# Mutating a minibinder against a flavoprotein domain-containing protein

A site built mostly from loops poses a mixed chemical problem. On this target, a flavoprotein domain-containing protein, aromatic rings lie among charged side chains and exposed backbone groups. A binder has to cover the greasy surfaces while compensating the polar groups for any water it displaces.

Target sequence: MKIEHYSFGRITIDGKTYTSDVIIYQGRVDSSWWRKEGHNLNIVDLADVINAKPGVLIVGTGSSGLMKVPKETISHLESKGIKVHVSLTEKAVELFNKLQKVKVVIAALHLTC

Starting minibinder, 66 residues: SMDLYDKLTKNEKYYFKDYVAQKFGASDHAAGMKKYYSLSKKKRLKIFKKFMKKYKRYAKRNFGLQ

Co-folded model of the target and the binder:
């Protein structure tokens, strides 16, 4: 999977453009992903990610970081052996493309604010 | 005056502001809502109804809500 472009509210992955928040798995994109609390990334929002057991989860918090990632969420993921990187979505996209080449990586990306 | 937005829950308001910011290419929630409120009541209602259809579908899929 390669992210070809990201801009506010829009992401192009392997030639397909998405306009809602995404989770990028190995081999597929979940383009209908919403959080129970829109401003928070909670453990309940990541059940499928945890079951996929990636080495790394990359989290994009939006273009302005409006999606918060509680410490409890990070600690829970790390307790499951998943390394977590959190940044603004623009930087998360860059890191995903770099790490995807050498690791089993999932990205959970908030595309707007 | 009262807009249907004002009757939304906190989470619905978050996603509504996100939807509107994206729709208008606004840099943040406040800028998007400023554009939304600049529109006629009829146009605002059309946007609100379209959002609610999207919200109900995504909430059911992700949260099990109806």
């Amino acid at each position: 999977m390669k992210i070809e472009h990201y801009s506010f509210g829009r992401i192009t992955i392997d030639g397909k453009t998405y306009t809602s928040d995404v989770i990028i798995y190995q081999g597929r994109v979940d383009s209908s992903w919403w959080r129970k609390e829109g401003h928070n990334l909670n453990i309940v929002d990541l059940a499928d990610v945890i079951n996929a057991k990636p080495g790394v989860l990359i989290v994009g918090t939006g273009s302005s970081g409006l999606m918060k990632v509680p410490k409890e969420t990070i600690s829970h993921l790390e307790s499951k052996g998943i390394k977590v990187h959190v940044s603004l979505t623009e930087k998360a996209v860059e890191l995903f493309n770099k790490l995807q080449k050498v690791k089993v990586v999932i990205a959970a990306l908030h595309l707007t604010c | 005056s009262m807009d249907l937005y004002d009757k939304l829950t906190k989470n619905e308001k978050y996603y509504f502001k996100d939807y509107v910011a994206q729709k208008f290419g606004a840099s943040d929630h406040a800028a998007g809502m400023k554009k939304y409120y600049s529109l006629s009541k009829k146009k605002r209602l059309k946007i609100f109804k379209k959002f609610m259809k999207k919200y109900k579908r995504y909430a059911k899929r992700n949260f099990g809500l109806q």

All structures and changes in binding described here came from computation, not experiment.

In the starting model, the binder's first helix reached from target Phe8 to the target loop spanning Trp34 to His39. Its second helix touched target Leu66 and Cys113, and its third gathered around target Trp34. Each round applied several mutations to the working design, meaning the best one so far, and was judged against it.

1. A21I/D28A/N62M gave a poorer predicted binder, so the starting design stayed. The variant could not be placed reliably on the target, leaving only the old contacts as a guide. Binder Asn62 had hydrogen-bonded to the backbone of target Ser32 and Trp34. Methionine lacks the amide for this, a plausible cost, although the other two mutations may have contributed.

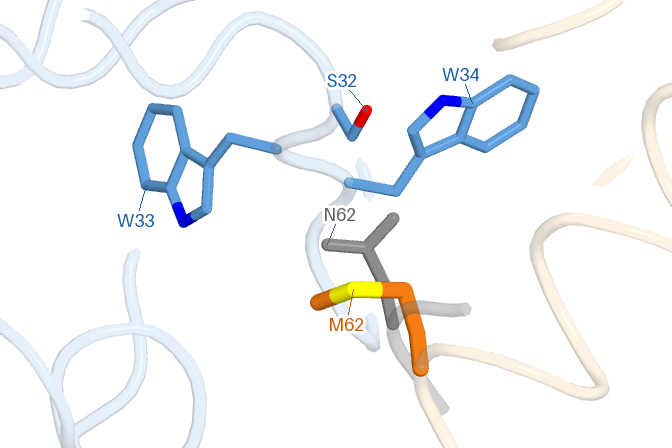
N62M beside target Ser32, Trp33 and Trp34, with the old side chain in gray, the new one in orange and target residues in blue. Only one of the repeated predictions is pictured each time, with dashes for its possible hydrogen bonds; the text goes by what most predictions agree on, which may be fewer bonds.

2. With A21N/Y58E/K60R, predicted affinity increased, and the variant became the working design. In the binder's third helix, Glu58 kept tyrosine's contact with target Trp34 but gave up the one with Ser32, while binder Arg60 made no lasting contact. Binder Asn21 lay against target Phe8 as alanine had, now joined by binder Asp28 and His29. Binder Tyr14 also gained a hydrogen bond to the target's Gly38 backbone, so the benefit may have come from a small resettling of the whole interface.

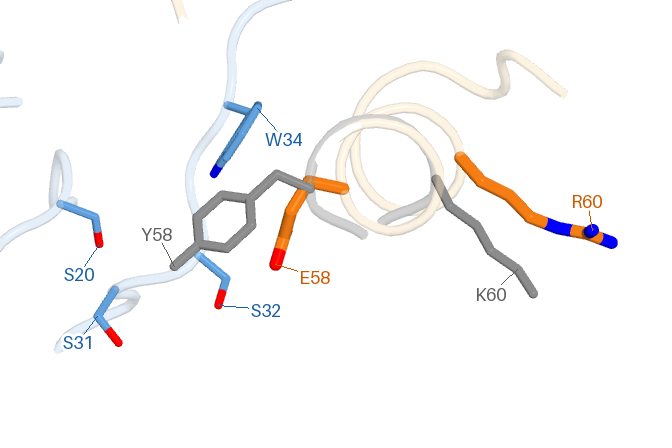
Y58E and K60R, shown with target Ser20, Ser31, Ser32 and Trp34.

3. Y14M/F63I was predicted to be severely damaging and was discarded. No dependable binding geometry emerged. Binder Tyr14 had hydrogen-bonded to target His110 and the Gly38 backbone, while binder Phe63 had rested along target Trp34, Arg35 and Lys36. Both replacements were hydrophobic, which suggested that greasiness alone could not stand in for at least one of these aromatic side chains.

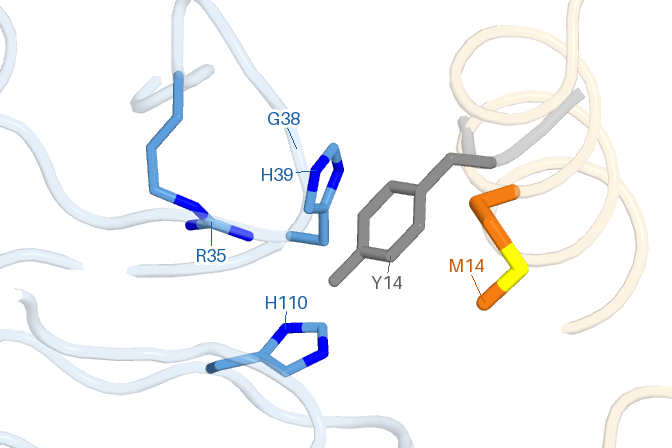
Y14M laid onto the earlier design's pose, near target Arg35, Gly38, His39 and His110.

4. Predicted affinity decreased with G25N/S27K/E58Y, and the working design stood. In a binder loop, Asn25 added a hydrogen bond to target Arg10, and Lys27 only grazed target Phe8. Binder Tyr58 regained target Ser32, but the bond from binder Tyr14 to target Gly38 disappeared, along with some packing on target Phe8 and Trp34. The local gains apparently did not repay the losses elsewhere.

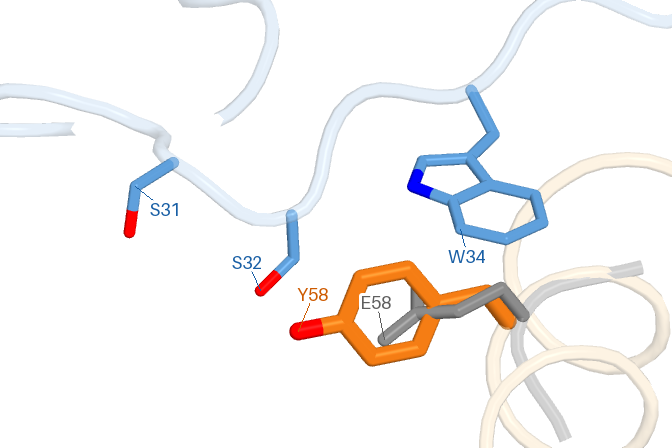
E58Y with target Ser31, Ser32 and Trp34.

5. N21A/E58H made a poorer predicted binder and was not kept. Binder His58 touched target Ser32 and hydrogen-bonded to Trp34, and binder Ala21 still met target Phe8. However, binder Asp28 and His29 withdrew from that ring, and binder Tyr14 again lost its bond to target Gly38. Undoing these gains from round 2 may have outweighed the new hydrogen bonding.

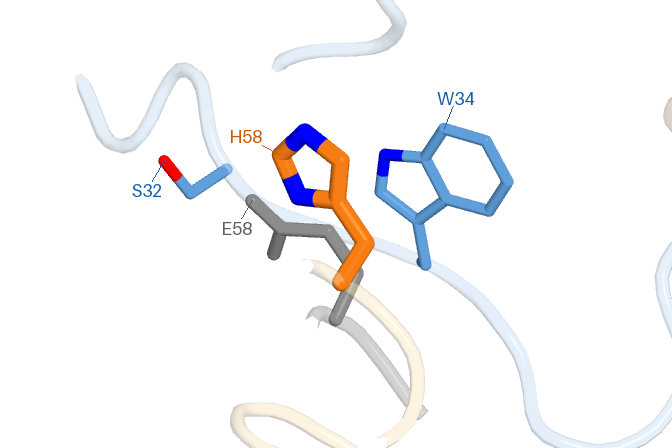
E58H next to target Ser32 and Trp34.

6. For N11H/E58S/N62Q, predicted affinity decreased sharply, and the mutations were dropped. The modelled complex was too uncertain to interpret. Previously, binder Asn11 had bonded to the backbone of target Lys36 and Gly38, and binder Asn62 to that of target Ser32 and Trp34. Such bonds demand precise reach, so even glutamine's extra methylene could have mattered, though its effect was not isolated.

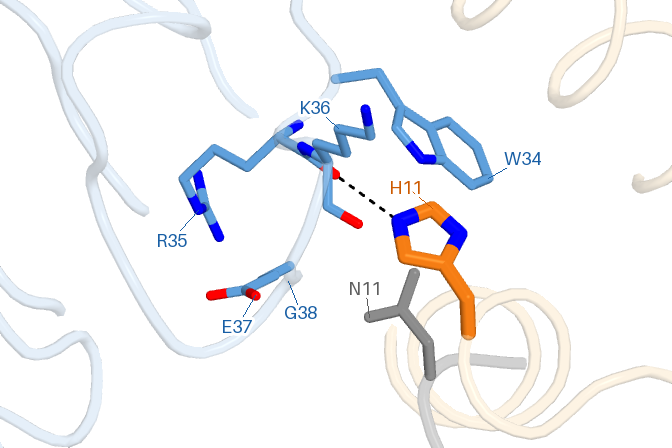
N11H beside the target stretch from Trp34 to Gly38.

7. N21F/H29I produced a much better predicted binder, which became the working design. Binder Phe21 and Ile29, from the first and second helices, both lay against target Phe8. Replacing two polar neighbours of that ring with hydrophobic ones probably buried it more favorably. Binder Gln22 also gained hydrogen bonds to the backbone of target Gly9 and Thr19. Meanwhile, binder Asp18 lost its hold on target Thr112 but escaped the like charge of target Asp21.

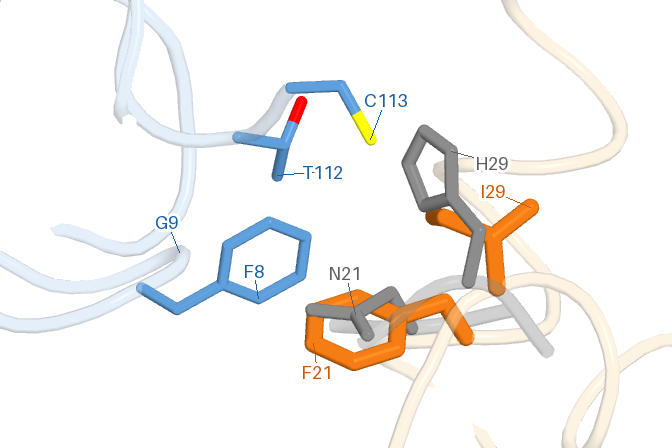
H29I and N21F with target Phe8, Gly9, Thr112 and Cys113.

8. Y14R/R61P/F63L was predicted to be highly damaging and was set aside. It yielded no trustworthy placement on the target. The mutations removed the binder's rings at 14 and 63, along with the salt bridge from binder Arg61 to target Asp30. Proline also lacks the backbone hydrogen that a helix uses, so it may have distorted the end of the third helix.

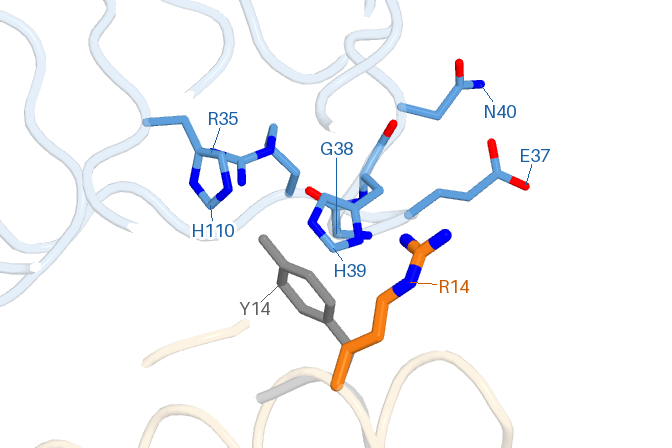
Y14R superimposed on the earlier design's pose, among target Arg35, Gly38, His39 and His110.

9. D18Q/F48H/K54L was predicted to be advantageous, and all three mutations entered the working design. Binder Gln18 hydrogen-bonded to and nestled against target Thr112, which aspartate had only brushed. A neutral amide plausibly suited a position near target Asp21 better than an acid did. Binder Leu54 kept lysine's contact with target Trp34 without the charge, while position 48 had no persistent target contact before or after. No single mutation could be credited.

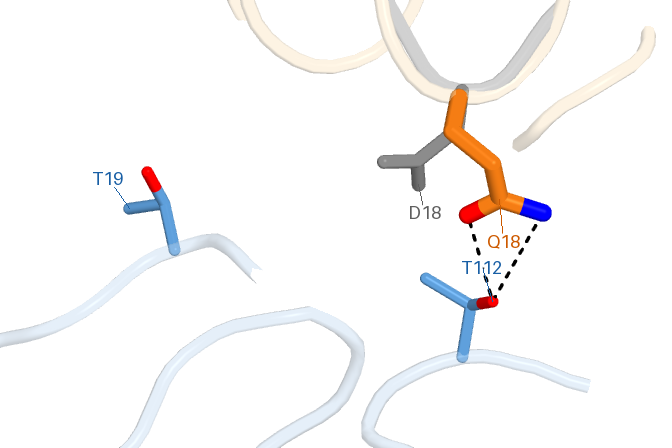
D18Q beside target Thr19 and Thr112.

10. N11D/E58Y/N62H gave a far poorer predicted binder and was rejected. Binder Asn11 had bonded to the backbone of target Arg35, Lys36 and Gly38, but aspartate kept only the Gly38 bond, consistent with a carboxylate being unable to donate hydrogen bonds. Binder His62 abandoned target Ser32, Trp33 and Trp34. Binder Tyr58 took over some of those contacts, evidently without making up the difference.

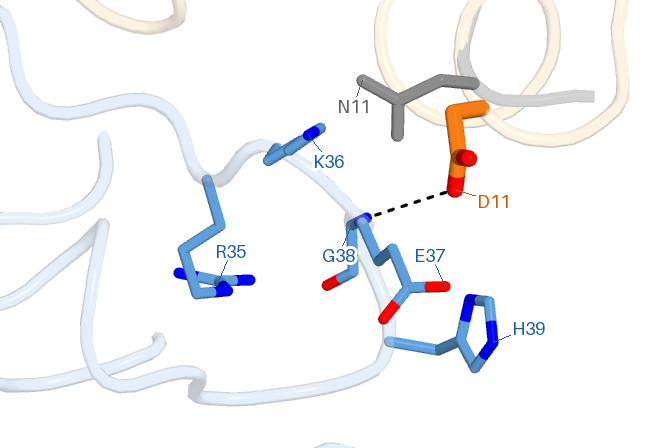
N11D along the target loop from Arg35 to His39.

11. Predicted affinity decreased greatly with L54R/R61E/F63Y, leaving the working design unchanged. Binder Tyr63 retained phenylalanine's packing and added hydrogen bonds to target Asp45 and the Trp34 and Lys36 backbone. Yet binder Arg54 left target Trp34, and the charge reversal at binder position 61 removed the salt bridge to target Asp30 and the contacts with Ser32. These losses probably dominated, and the worth of tyrosine alone remained unknown.

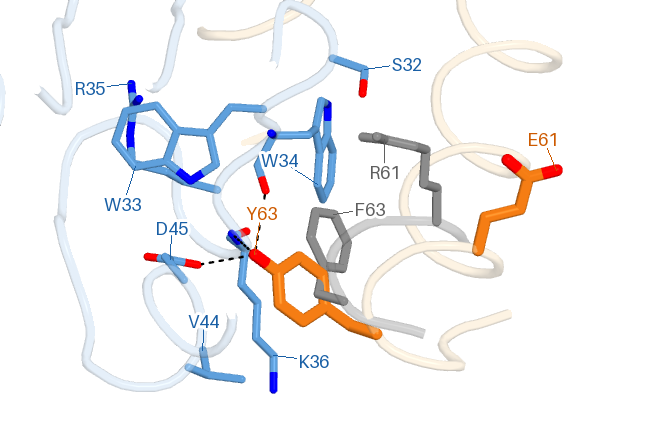
F63Y and R61E with target Ser32 to Lys36, Val44 and Asp45.

12. N11Y/Y14S/D28M was predicted to be very damaging and went no further. No credible bound arrangement was found. Binder Asp28 had scarcely reached target Phe8, so the first-helix mutations were the likelier causes. One put a bulky ring where a small amide had bonded to the target backbone, and the other removed the ring covering target Gly38 and His39.

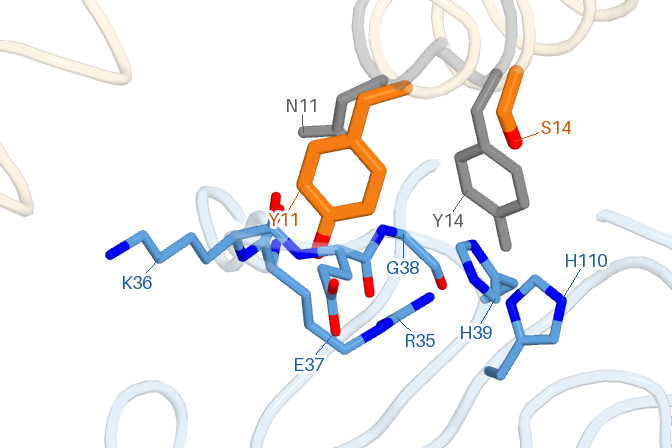
N11Y and Y14S laid onto the earlier design's pose, with target Arg35 to His39 and His110.

13. Y15I/Q18A/F21H was a much poorer predicted binder and was not adopted. Its position on the target was uncertain, but each mutation altered an existing contact. Binder Tyr15 had lain against target Trp34 and Gly38 and bonded to the Arg35 backbone, a bond that isoleucine's side chain cannot make. Alanine likewise could not bond to target Thr112, and histidine offered target Phe8 a more polar partner.

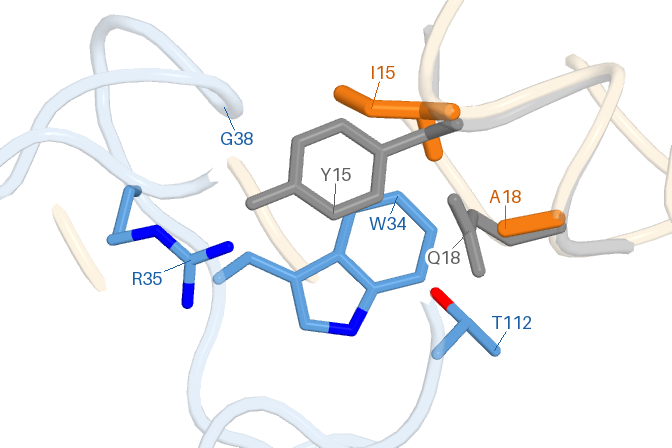
Y15I and Q18A overlaid on the earlier design's pose, near target Trp34, Arg35, Gly38 and Thr112.

14. With N11E/L54K/N62R, predicted affinity decreased steeply, so the working design was retained. Binder Arg62 formed a salt bridge to target Asp30 but lost asparagine's bond to the Trp34 backbone. Binder Glu11 still touched target Glu37 but made none of the former backbone bonds, and binder Lys54 and Phe63 both loosened from target Trp34. An added charge pair seemed a poor trade for that close fit.

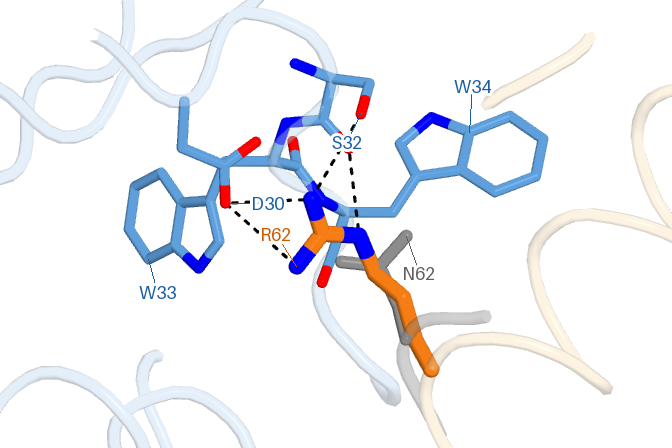
N62R with target Asp30, Ser32, Trp33 and Trp34.

15. Q18R/E58Y/N62H was predicted to be damaging and was left behind. Binder Arg18 kept the hydrogen bond to target Thr112 but not the packing. Binder His62 again left target Ser32 to Trp34, where binder Tyr58 moved in. Round 10 had shared E58Y/N62H and fared worse, which suggested that N11D was more costly than Q18R in this setting.

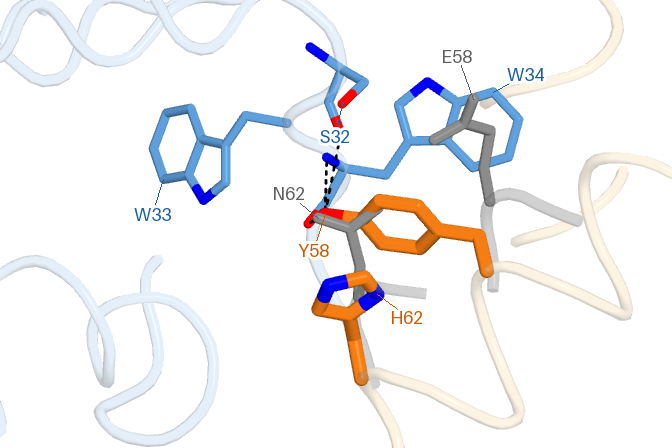
E58Y and N62H beside target Ser32, Trp33 and Trp34.

16. Y14F/D28P/I29V yielded a poorer predicted binder and was not carried forward. Binder Phe14 rested against target Gly38, His39 and His110, but lacked tyrosine's hydrogen bonds to target Arg35, Gly38 and His110. Binder Val29 met target Phe8, while the loop residue Pro28 had no consistent target contact. The missing hydroxyl was a likely cause, although proline could also have reshaped the binder loop.

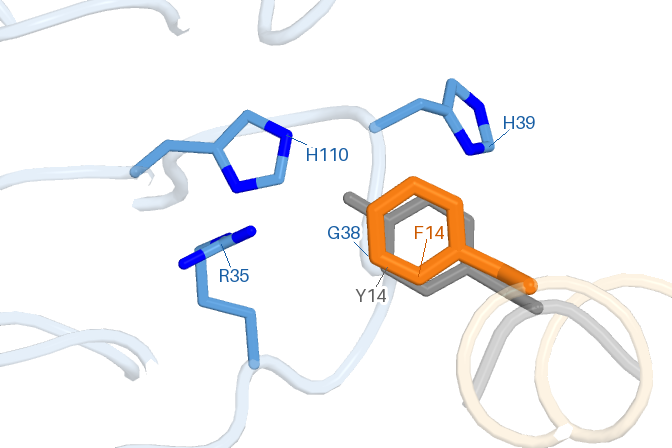
Y14F among target Arg35, Gly38, His39 and His110.

The working design from round 9 was the best overall. It carried D18Q/A21F/H29I/F48H/K54L/Y58E/K60R relative to the start and was a far better predicted binder, with a confidently modelled interface.

Final sequence: SMDLYDKLTKNEKYYFKQYVFQKFGASDIAAGMKKYYSLSKKKRLKIHKKFMKLYKREARRNFGLQ

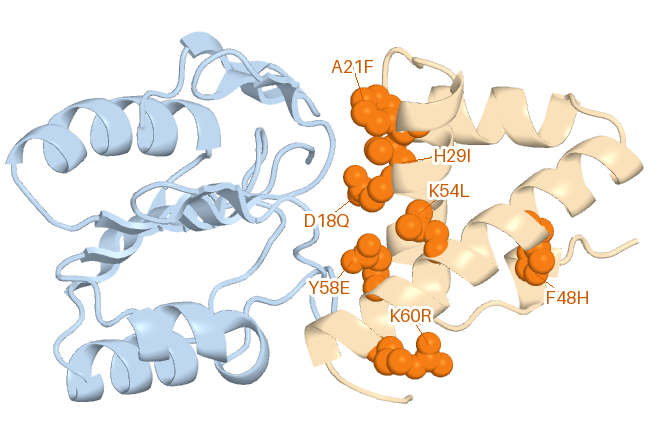
The whole final complex, with the target in pale blue, the binder in pale orange and side chains that differ from the start as orange spheres.

For this target, the predictions favored hydrophobic cover for its rings combined with well-placed hydrogen bonds to its loops. Target Phe8 was best served by binder Phe21 together with Ile29. Target Trp34 was surrounded by aromatic or aliphatic side chains, binder Tyr15, Leu54, Tyr55 and Phe63, with Glu58 alongside. Every variant that replaced this glutamate lost ground, though always with other mutations present.

On the polar side, the predictions favored short, neutral amides at binder positions 11 and 62 to meet the target backbone, and a tyrosine at 14 to supply both ring and hydroxyl. Binder Gln18 paired with target Thr112, binder Gln22 with the backbone of target Gly9 and Thr19, and the positive binder Arg61 with target Asp30.

The changes to avoid, as far as grouped mutations could show, were enlarging or charging the binder's asparagines at 11 and 62, stripping its interface rings, and putting an acid or proline at 61. A new hydrogen bond or salt bridge was no assurance of higher predicted affinity when established contacts were lost in the exchange.